Scientist: Our target is 3-dehydroquinate dehydratase from Thermus thermophilus: MVLILNGPNLNLLGRREPEVYGRTTLEELEALCEAWGAELGLGVVFRQTNYEGQLIEWVQQAHQEGFLAIVLNPGALTHYSYALLDAIRAQPLPVVEVHLTNLHAREEFRRHSVTAPACRGIVSGFGPLSYKLALVYLAETLEVGGEGF

The starting design is a 78-residue minibinder: GEEEKAERILAKATYRRKRILYAAFQNHAYRVARAAGHDPLNEVDFSRKNFLRFIVSYAREKAGPDGDPDKLLALLDQ

A model of the two together, with the target as the first chain:
């Protein structure tokens, strides 16, 4: 299974600034990611928090909980959370960073990702499809070991 | 029994179709565990026995009340 983590304010997706972030709600995005994952042969767990500490703990605990990889939209934490960067580095799973918007088409302070250097890669600017593209990458590269069918 | 029906579905399925079924099962099993108050992934029942029960249930949901294996497998190709 893949863990999809969403940082602060993503609970407001679809309602907040729909011209910027789109009209898909977080609940709809969860359903899309589950369906995309299943079609790719990947089970998906989808979580969101407004608390930096909770996001850090989920990143730290994902491997021992039994996940194979993390897809991470850190929200605004992307731009300033060295604590989240350190959490990503401290655990063995690959992390794919995702963003709904193209960070390079936004304000200067949003163009820098503090967390990306610890991630396997970044997918930015394709709305909900940023999550799908991350799942496609993981489906191609993860060893879903011990496939006892 | 019903487990024999699920085993027949798996025997007919390509590797890709088996992976799709198993991913759908993982999503279902997590939702059931979470609803019962078992949040951590390591508390979820991912056993083969639970997978076979899921396949029977899923076939009835997607392919009609008799859970036709051929209809289910054809739907997975879409």
């Amino acid at each position: 299974m893949v863990l999809i983590l969403n940082g602060p304010n993503l609970n407001l997706l679809g309602r907040r600034e729909p011209e910027v972030y789109g009209r898909t709600t977080l609940e709809e995005l969860e359903a899309l990611c589950e369906a995309w994952g299943a079609e790719l042969g990947l089970g998906v767990v989808f979580r969101q928090t407004n608390y930096e500490g909770q996001l850090i703990e989920w990143v730290q605990q994902a491997h021992q909980e039994g996940f194979l990889a993390i897809v991470l939209n850190p929200g605004a934490l992307t731009h300033y959370s060295y604590a989240l960067l350190d959490a990503i580095r401290a655990q063995p799973l690959p992390v794919v960073e995702v963003h709904l918007t193209n960070l390079h088409a936004r304000e200067e302070f949003r163009r820098h990702s503090v967390t990306a250097p610890a991630c396997r890669g970044i997918v930015s600017g394709f709305g909900p499809l940023s999550y799908k593209l991350a799942l496609v990458y993981l489906a191609e590269t993860l060893e879903v070991g011990g496939e006892g069918f | 029994g019903e487990e024999e029906k699920a085993e027949r579905i798996l025997a007919k399925a390509t590797y890709r179709r088996k992976r799709i079924l198993y991913a759908a099962f993982q999503n279902h099993a997590y939702r059931v565990a979470r609803a019962a108050g078992h949040d951590p992934l390591n508390e979820v029942d991912f056993s083969r026995k639970n997978f076979l029960r899921f396949i029977v249930s899923y076939a009835r949901e997607k392919a009609g009340p008799d859970g036709d294996p051929d209809k289910l497998l054809a739907l997975l190709d879409q």

How does it sit?

Colleague: All the structures and binding outcomes here are computed, not measured. The binder's second helix makes most of the contacts. Its Tyr15, Lys18, Arg19 and Tyr22 gather around the target's terminal Phe149, and its Ala23 rests against target Ala38, Gly41 and Leu42. Further along, binder Gln26 and Asn27 hydrogen-bond to the target's backbone, Tyr30 meets target Val45, and Arg31 pairs with target Glu34. In the binder's following loop, Leu41 nestles among target Met1, Glu65, Gly66 and Phe67.

Scientist: Does the mutation Y22I render the binder less effective?

Colleague: No, it is predicted to be about equally effective. Like the tyrosine, isoleucine lies against target Phe149, and it also reaches Gly146, while binder Lys18 loses touch with Phe149. The aromatic ring seems dispensable. The starting design remains the current lead.

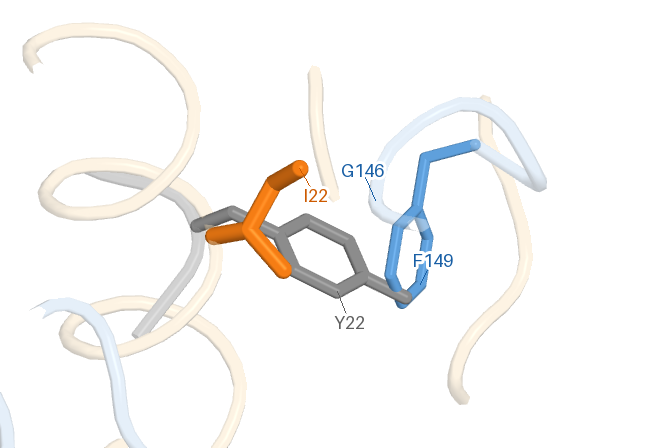
Y22I is shown with target Gly146 and Phe149, with the old side chain gray, the new one orange and target residues blue. Only one of the repeated predictions is pictured each time, with dashes for its possible hydrogen bonds; the text follows the consensus of the predictions, so the two can differ.

Scientist: Tell me whether A24H leaves binding better or worse than the current lead.

Colleague: Far better, by prediction. Ala24, on the binder's second helix, only grazes target Ala38, whereas histidine settles against it. The larger side chain plausibly fills space that a methyl group cannot. This variant becomes the current lead.

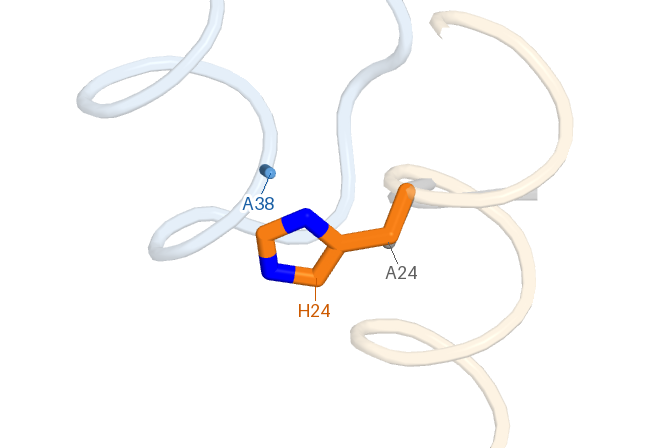
A24H is shown with target Ala38.

Scientist: Does R19F cost us anything in binding?

Colleague: Yes, a large loss is predicted. In the current lead, Arg19 lies along target Val144 and Phe149. With phenylalanine, the binder has no reliable placement. A rigid ring may fit where a flexible chain sat only with difficulty, but that is an inference. Arg19 stays.

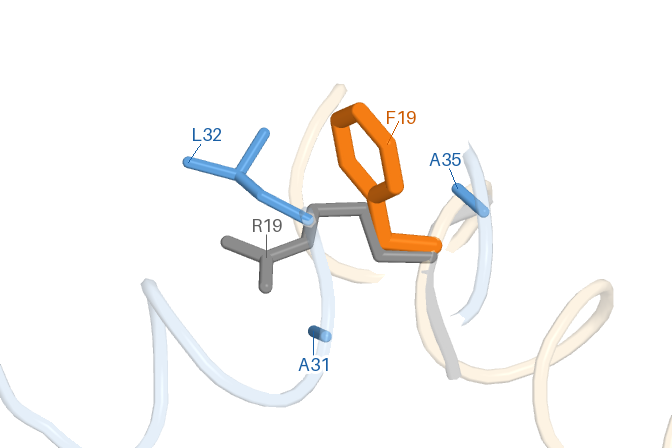
R19F is shown with target Ala31, Leu32 and Ala35, with the old binder overlaid on the new pose.

Scientist: Is the Y22K variant worth synthesizing if my goal is tighter binding?

Colleague: Probably not; predicted binding looks unchanged. Tyr22 touches target Glu147 and Phe149 in the current lead. Lysine keeps the Phe149 contact and forms a salt bridge with Glu147, but binder Arg19 lets go of Phe149. Gains and losses may cancel, and Tyr22 is retained.

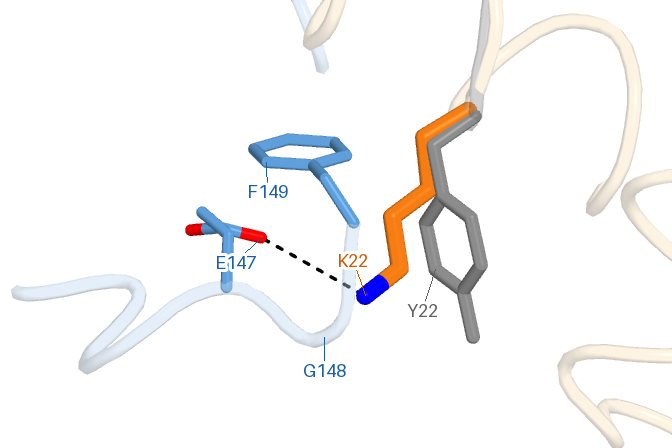
Y22K is shown with target Glu147, Gly148 and Phe149.

Scientist: Does A23M make the binder less effective?

Colleague: Yes, far less, according to the prediction. Binder Ala23 fits closely against target Ala38, Gly41 and Leu42, and the methionine variant cannot be placed with confidence. There is probably too little room for a long side chain, so alanine stays.

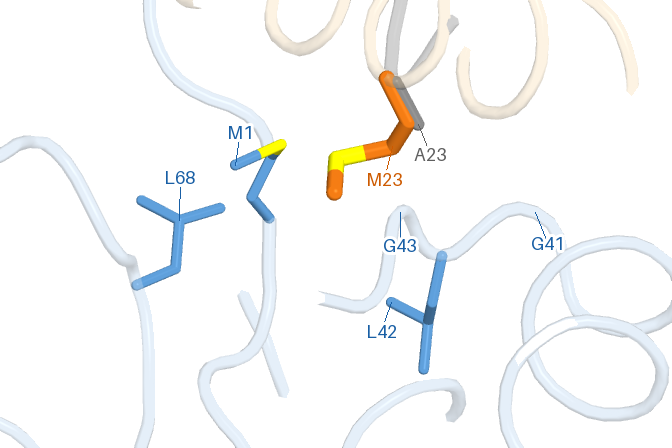
A23M is shown with target Met1, Gly41, Leu42 and Gly43, with the old binder overlaid on the new pose.

Scientist: Does R19L/P40N/L41N bind better or worse than the current lead?

Colleague: Worse, in the model. Binder Leu19 keeps target Phe149 but loses Val144. In the loop, Asn40 touches target Glu65 as proline does. Asn41 adds a hydrogen bond to that glutamate's backbone but gives up target Met1 and Gly66. Reduced nonpolar contact may be the cost, though this trial cannot single out a mutation. None is kept.

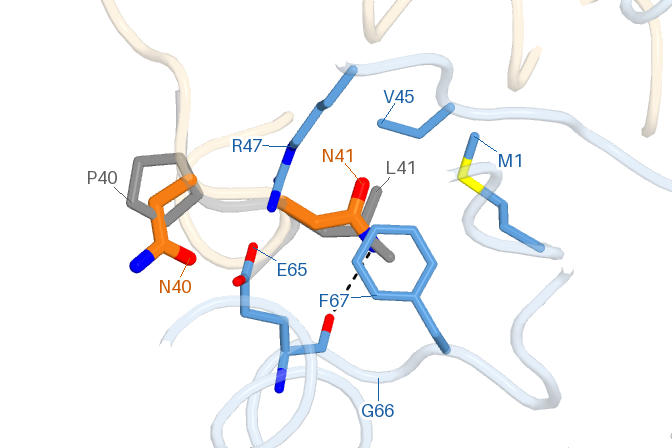
P40N/L41N is shown with target Met1, Arg47, Glu65, Gly66 and Phe67.

Scientist: Does A23H/N27I/L41T cost us any binding?

Colleague: Yes, predicted binding falls sharply, and no dependable pose emerges. Histidine may crowd the binder's Ala23 site. Isoleucine cannot make Asn27's side-chain hydrogen bonds to the backbone of target Glu34 and Val44, and threonine offers less nonpolar surface than Leu41. Any of these could contribute, and the current lead stands.

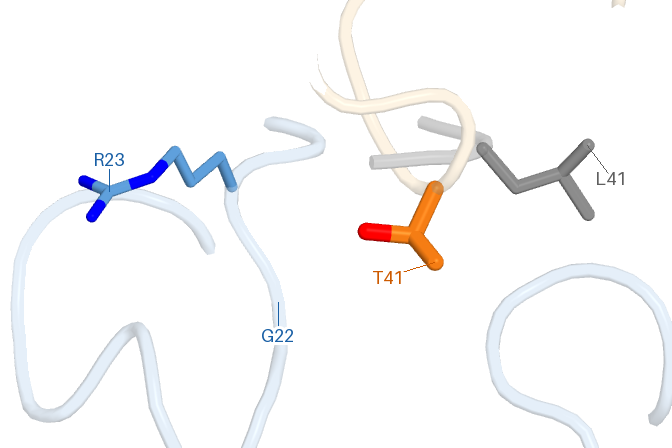
L41T is shown with target Gly22 and Arg23, with the old binder overlaid on the new pose.

Scientist: Is R19T/Y22R/A23I worth making for tighter binding?

Colleague: No, it is expected to bind far worse, and its position on the target is uncertain. It replaces two binder residues that meet target Phe149 and puts a branched side chain in place of Ala23. Crowding there would agree with A23M, but the effects are not separated. The set is dropped.

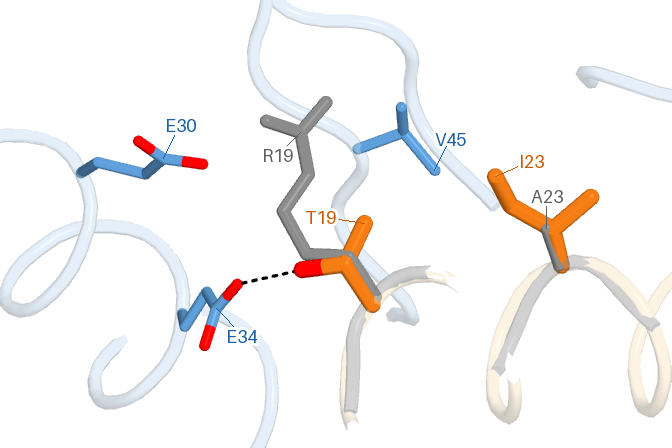
R19T/A23I is shown with target Glu30, Glu34 and Val45, with the old binder overlaid on the new pose.

Scientist: Does Q26Y/Y30L/R48S render the binder less effective?

Colleague: Yes, it is modelled as far less effective. In the current lead, Gln26 hydrogen-bonds to the backbone of target Gly43, Tyr30 covers target Val45, and Arg48, on the third helix, bonds to the backbone of target Gly148. The variant has no trustworthy pose to show which change matters, and it is set aside.

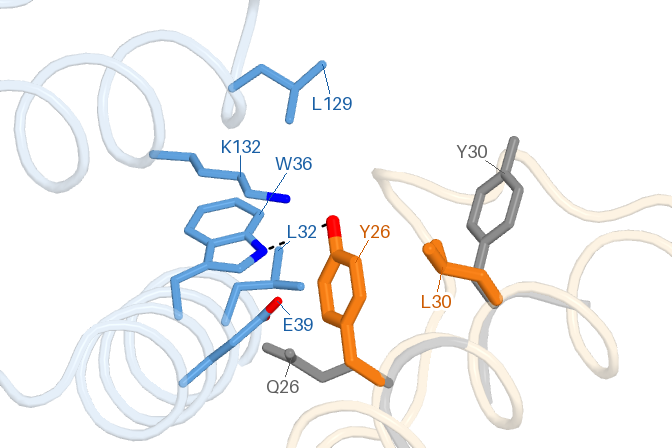
Q26Y/Y30L is shown with target Leu32, Trp36 and Glu39, with the old binder overlaid on the new pose.

Scientist: Tell me whether Q26I alone leaves binding better or worse.

Colleague: Far worse, by prediction, with no convincing placement. Binder Gln26 lies against target Met1 and Gly43, and its amide bonds to the Gly43 backbone. Isoleucine lacks that amide and branches close to the helix, so both chemistry and shape may be at fault. Gln26 stays.

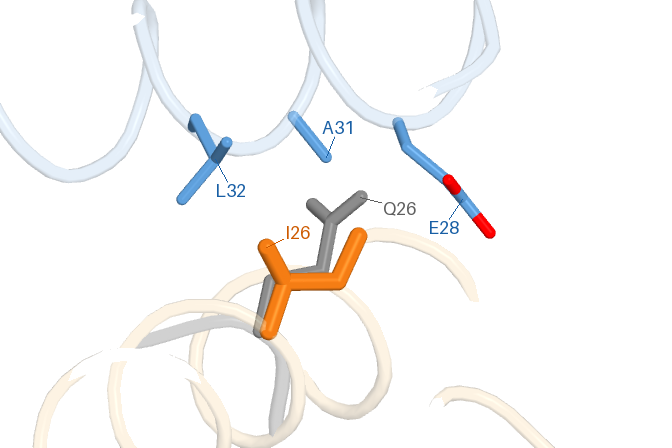
Q26I is shown with target Glu28, Ala31 and Leu32, with the old binder overlaid on the new pose.

Scientist: Is there any binding cost to Y22R/Q26S/Y30I?

Colleague: Yes, a large computed loss, and the new contacts cannot be trusted. Serine is probably too short to reach target Gly43 as binder Gln26 does, though the changes facing target Phe149 and Val45 could also matter. The current lead is unchanged.

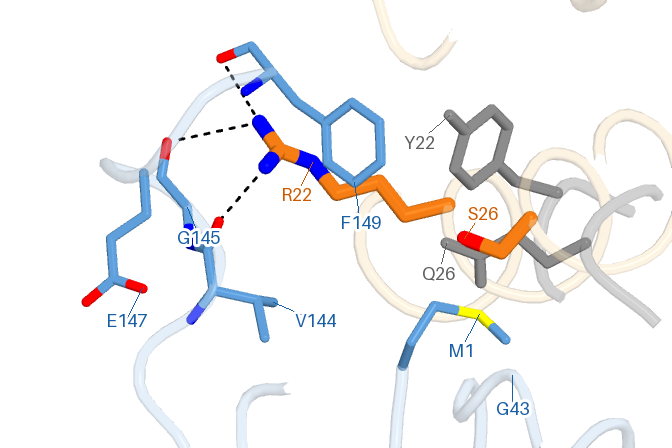
Y22R/Q26S is shown with target Met1, Gly43, Glu147 and Phe149.

Scientist: Is L41R worth synthesizing for tighter binding?

Colleague: No, it is predicted to bind worse. Arginine hydrogen-bonds to target Gln61 and still touches Glu65. However, it gives up leucine's contacts with target Met1, Gly66 and Phe67, along with the bond from its own backbone to Glu65. That patch appears to prefer a nonpolar side chain, and Leu41 is kept.

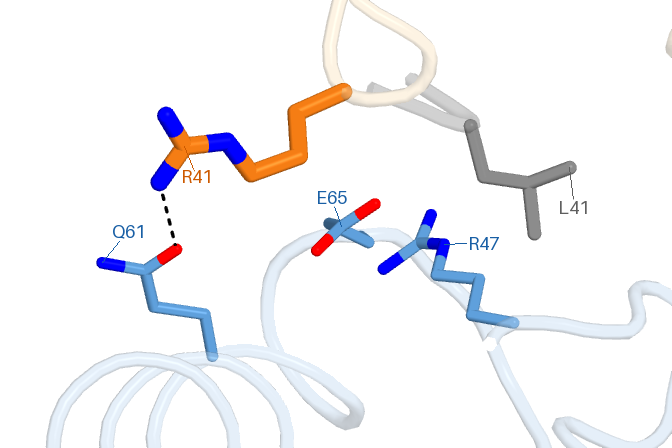
L41R is shown with target Arg47, Gln61 and Glu65, with the old binder overlaid on the new pose.

Scientist: Does P40H make the binder less effective?

Colleague: No, more effective, the prediction says. Proline and histidine both rest against target Glu65, so the contacts don't explain the gain. Removing proline's backbone constraint might help the binder's loop settle. P40H joins A24H in the current lead.

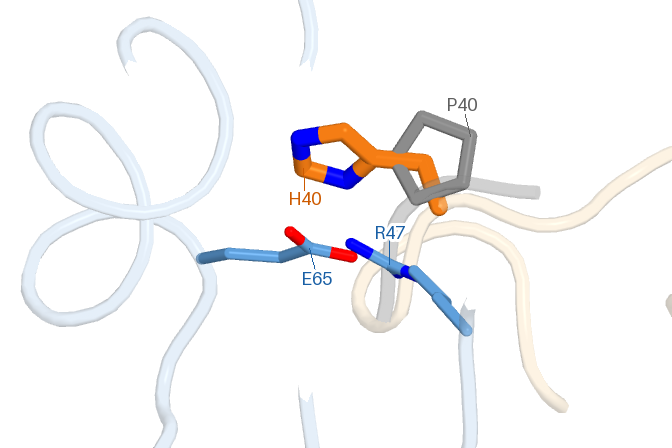
P40H is shown with target Arg47 and Glu65.

Scientist: Does D39T leave binding better or worse?

Colleague: Neither; modelled binding looks about equal. This binder loop residue hydrogen-bonds to target Arg47 through its own backbone, which may be why either side chain serves. Elsewhere, binder Tyr15 loses target Phe149, and binder Leu41 loses target Gly66. The current lead stands.

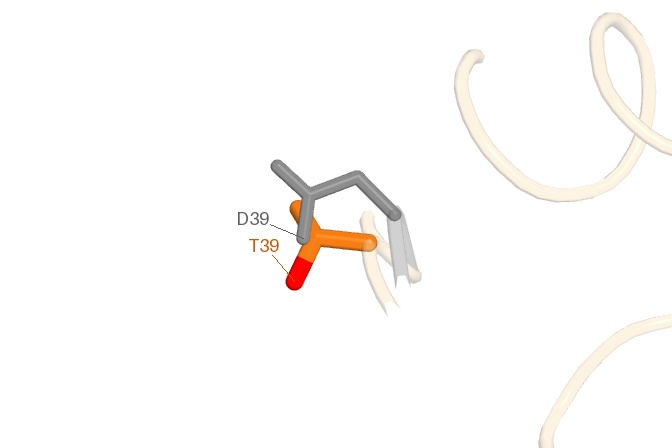
D39T is shown, with no target residue near enough to draw.

Scientist: Does A11S/R17Q/D39T cost us anything?

Colleague: No, it gains predicted binding. Binder positions 11 and 17, on the first and second helices, make no consistent target contact before or after, and Thr39 keeps the backbone bond to target Arg47. The contacts offer no explanation. D39T alone is about neutral, so the gain presumably involves one or both of the others, perhaps in combination with it. All three are carried forward.

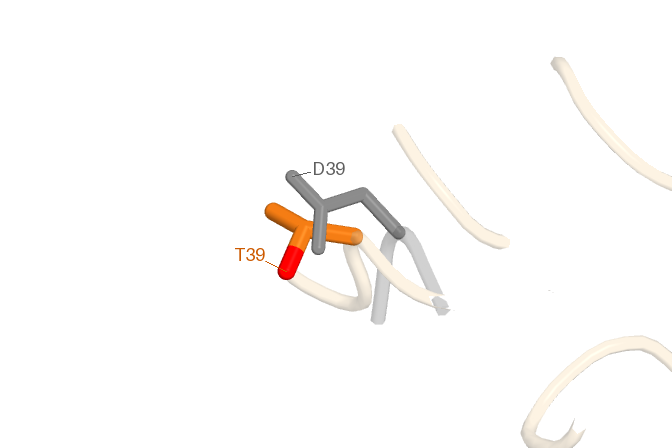
D39T is shown in the A11S/R17Q/D39T variant, with no target residue near enough to draw.

Scientist: Which design comes out best overall?

Colleague: The one carrying A11S/R17Q/A24H/D39T/P40H, which has a confidently modelled interface and is predicted to bind far better than the start. Its sequence is: GEEEKAERILSKATYRQKRILYAHFQNHAYRVARAAGHTHLNEVDFSRKNFLRFIVSYAREKAGPDGDPDKLLALLDQ

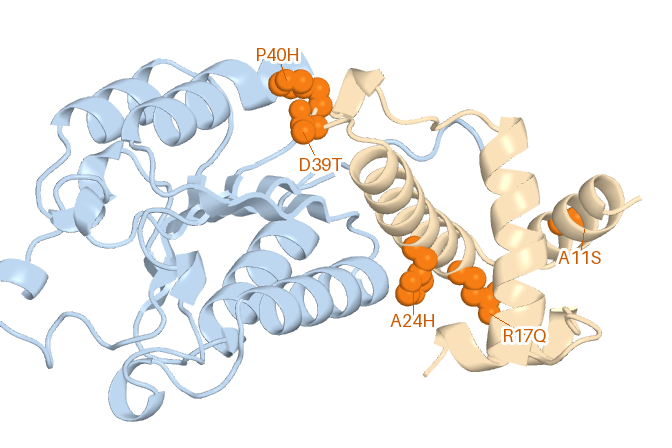
The final complex is shown with the target pale blue, the binder pale orange and the side chains that differ from the start as orange spheres.

Scientist: What does this target want from a binder?

Colleague: The predictions favor a closely fitted helix with a small alanine at 23, histidine at 24 against target Ala38, and glutamine at 26 bonding to the backbone of target Gly43. They favor arginine over phenylalanine at binder position 19, beside target Phe149, while position 22 accepts tyrosine, isoleucine or lysine. In the binder's loop, they favor histidine at 40 and a nonpolar leucine at 41, against target Met1 and Phe67.

The best design also uses Asn27 for bonds to the target's backbone, Tyr30 against target Val45, and Arg31 and Arg34 for salt bridges to the target's acidic helix, though none of these is tested alone. The things to avoid appear to be bulk at binder position 23, loss of the glutamine at 26, and polar or charged side chains at 41, even ones that add a hydrogen bond.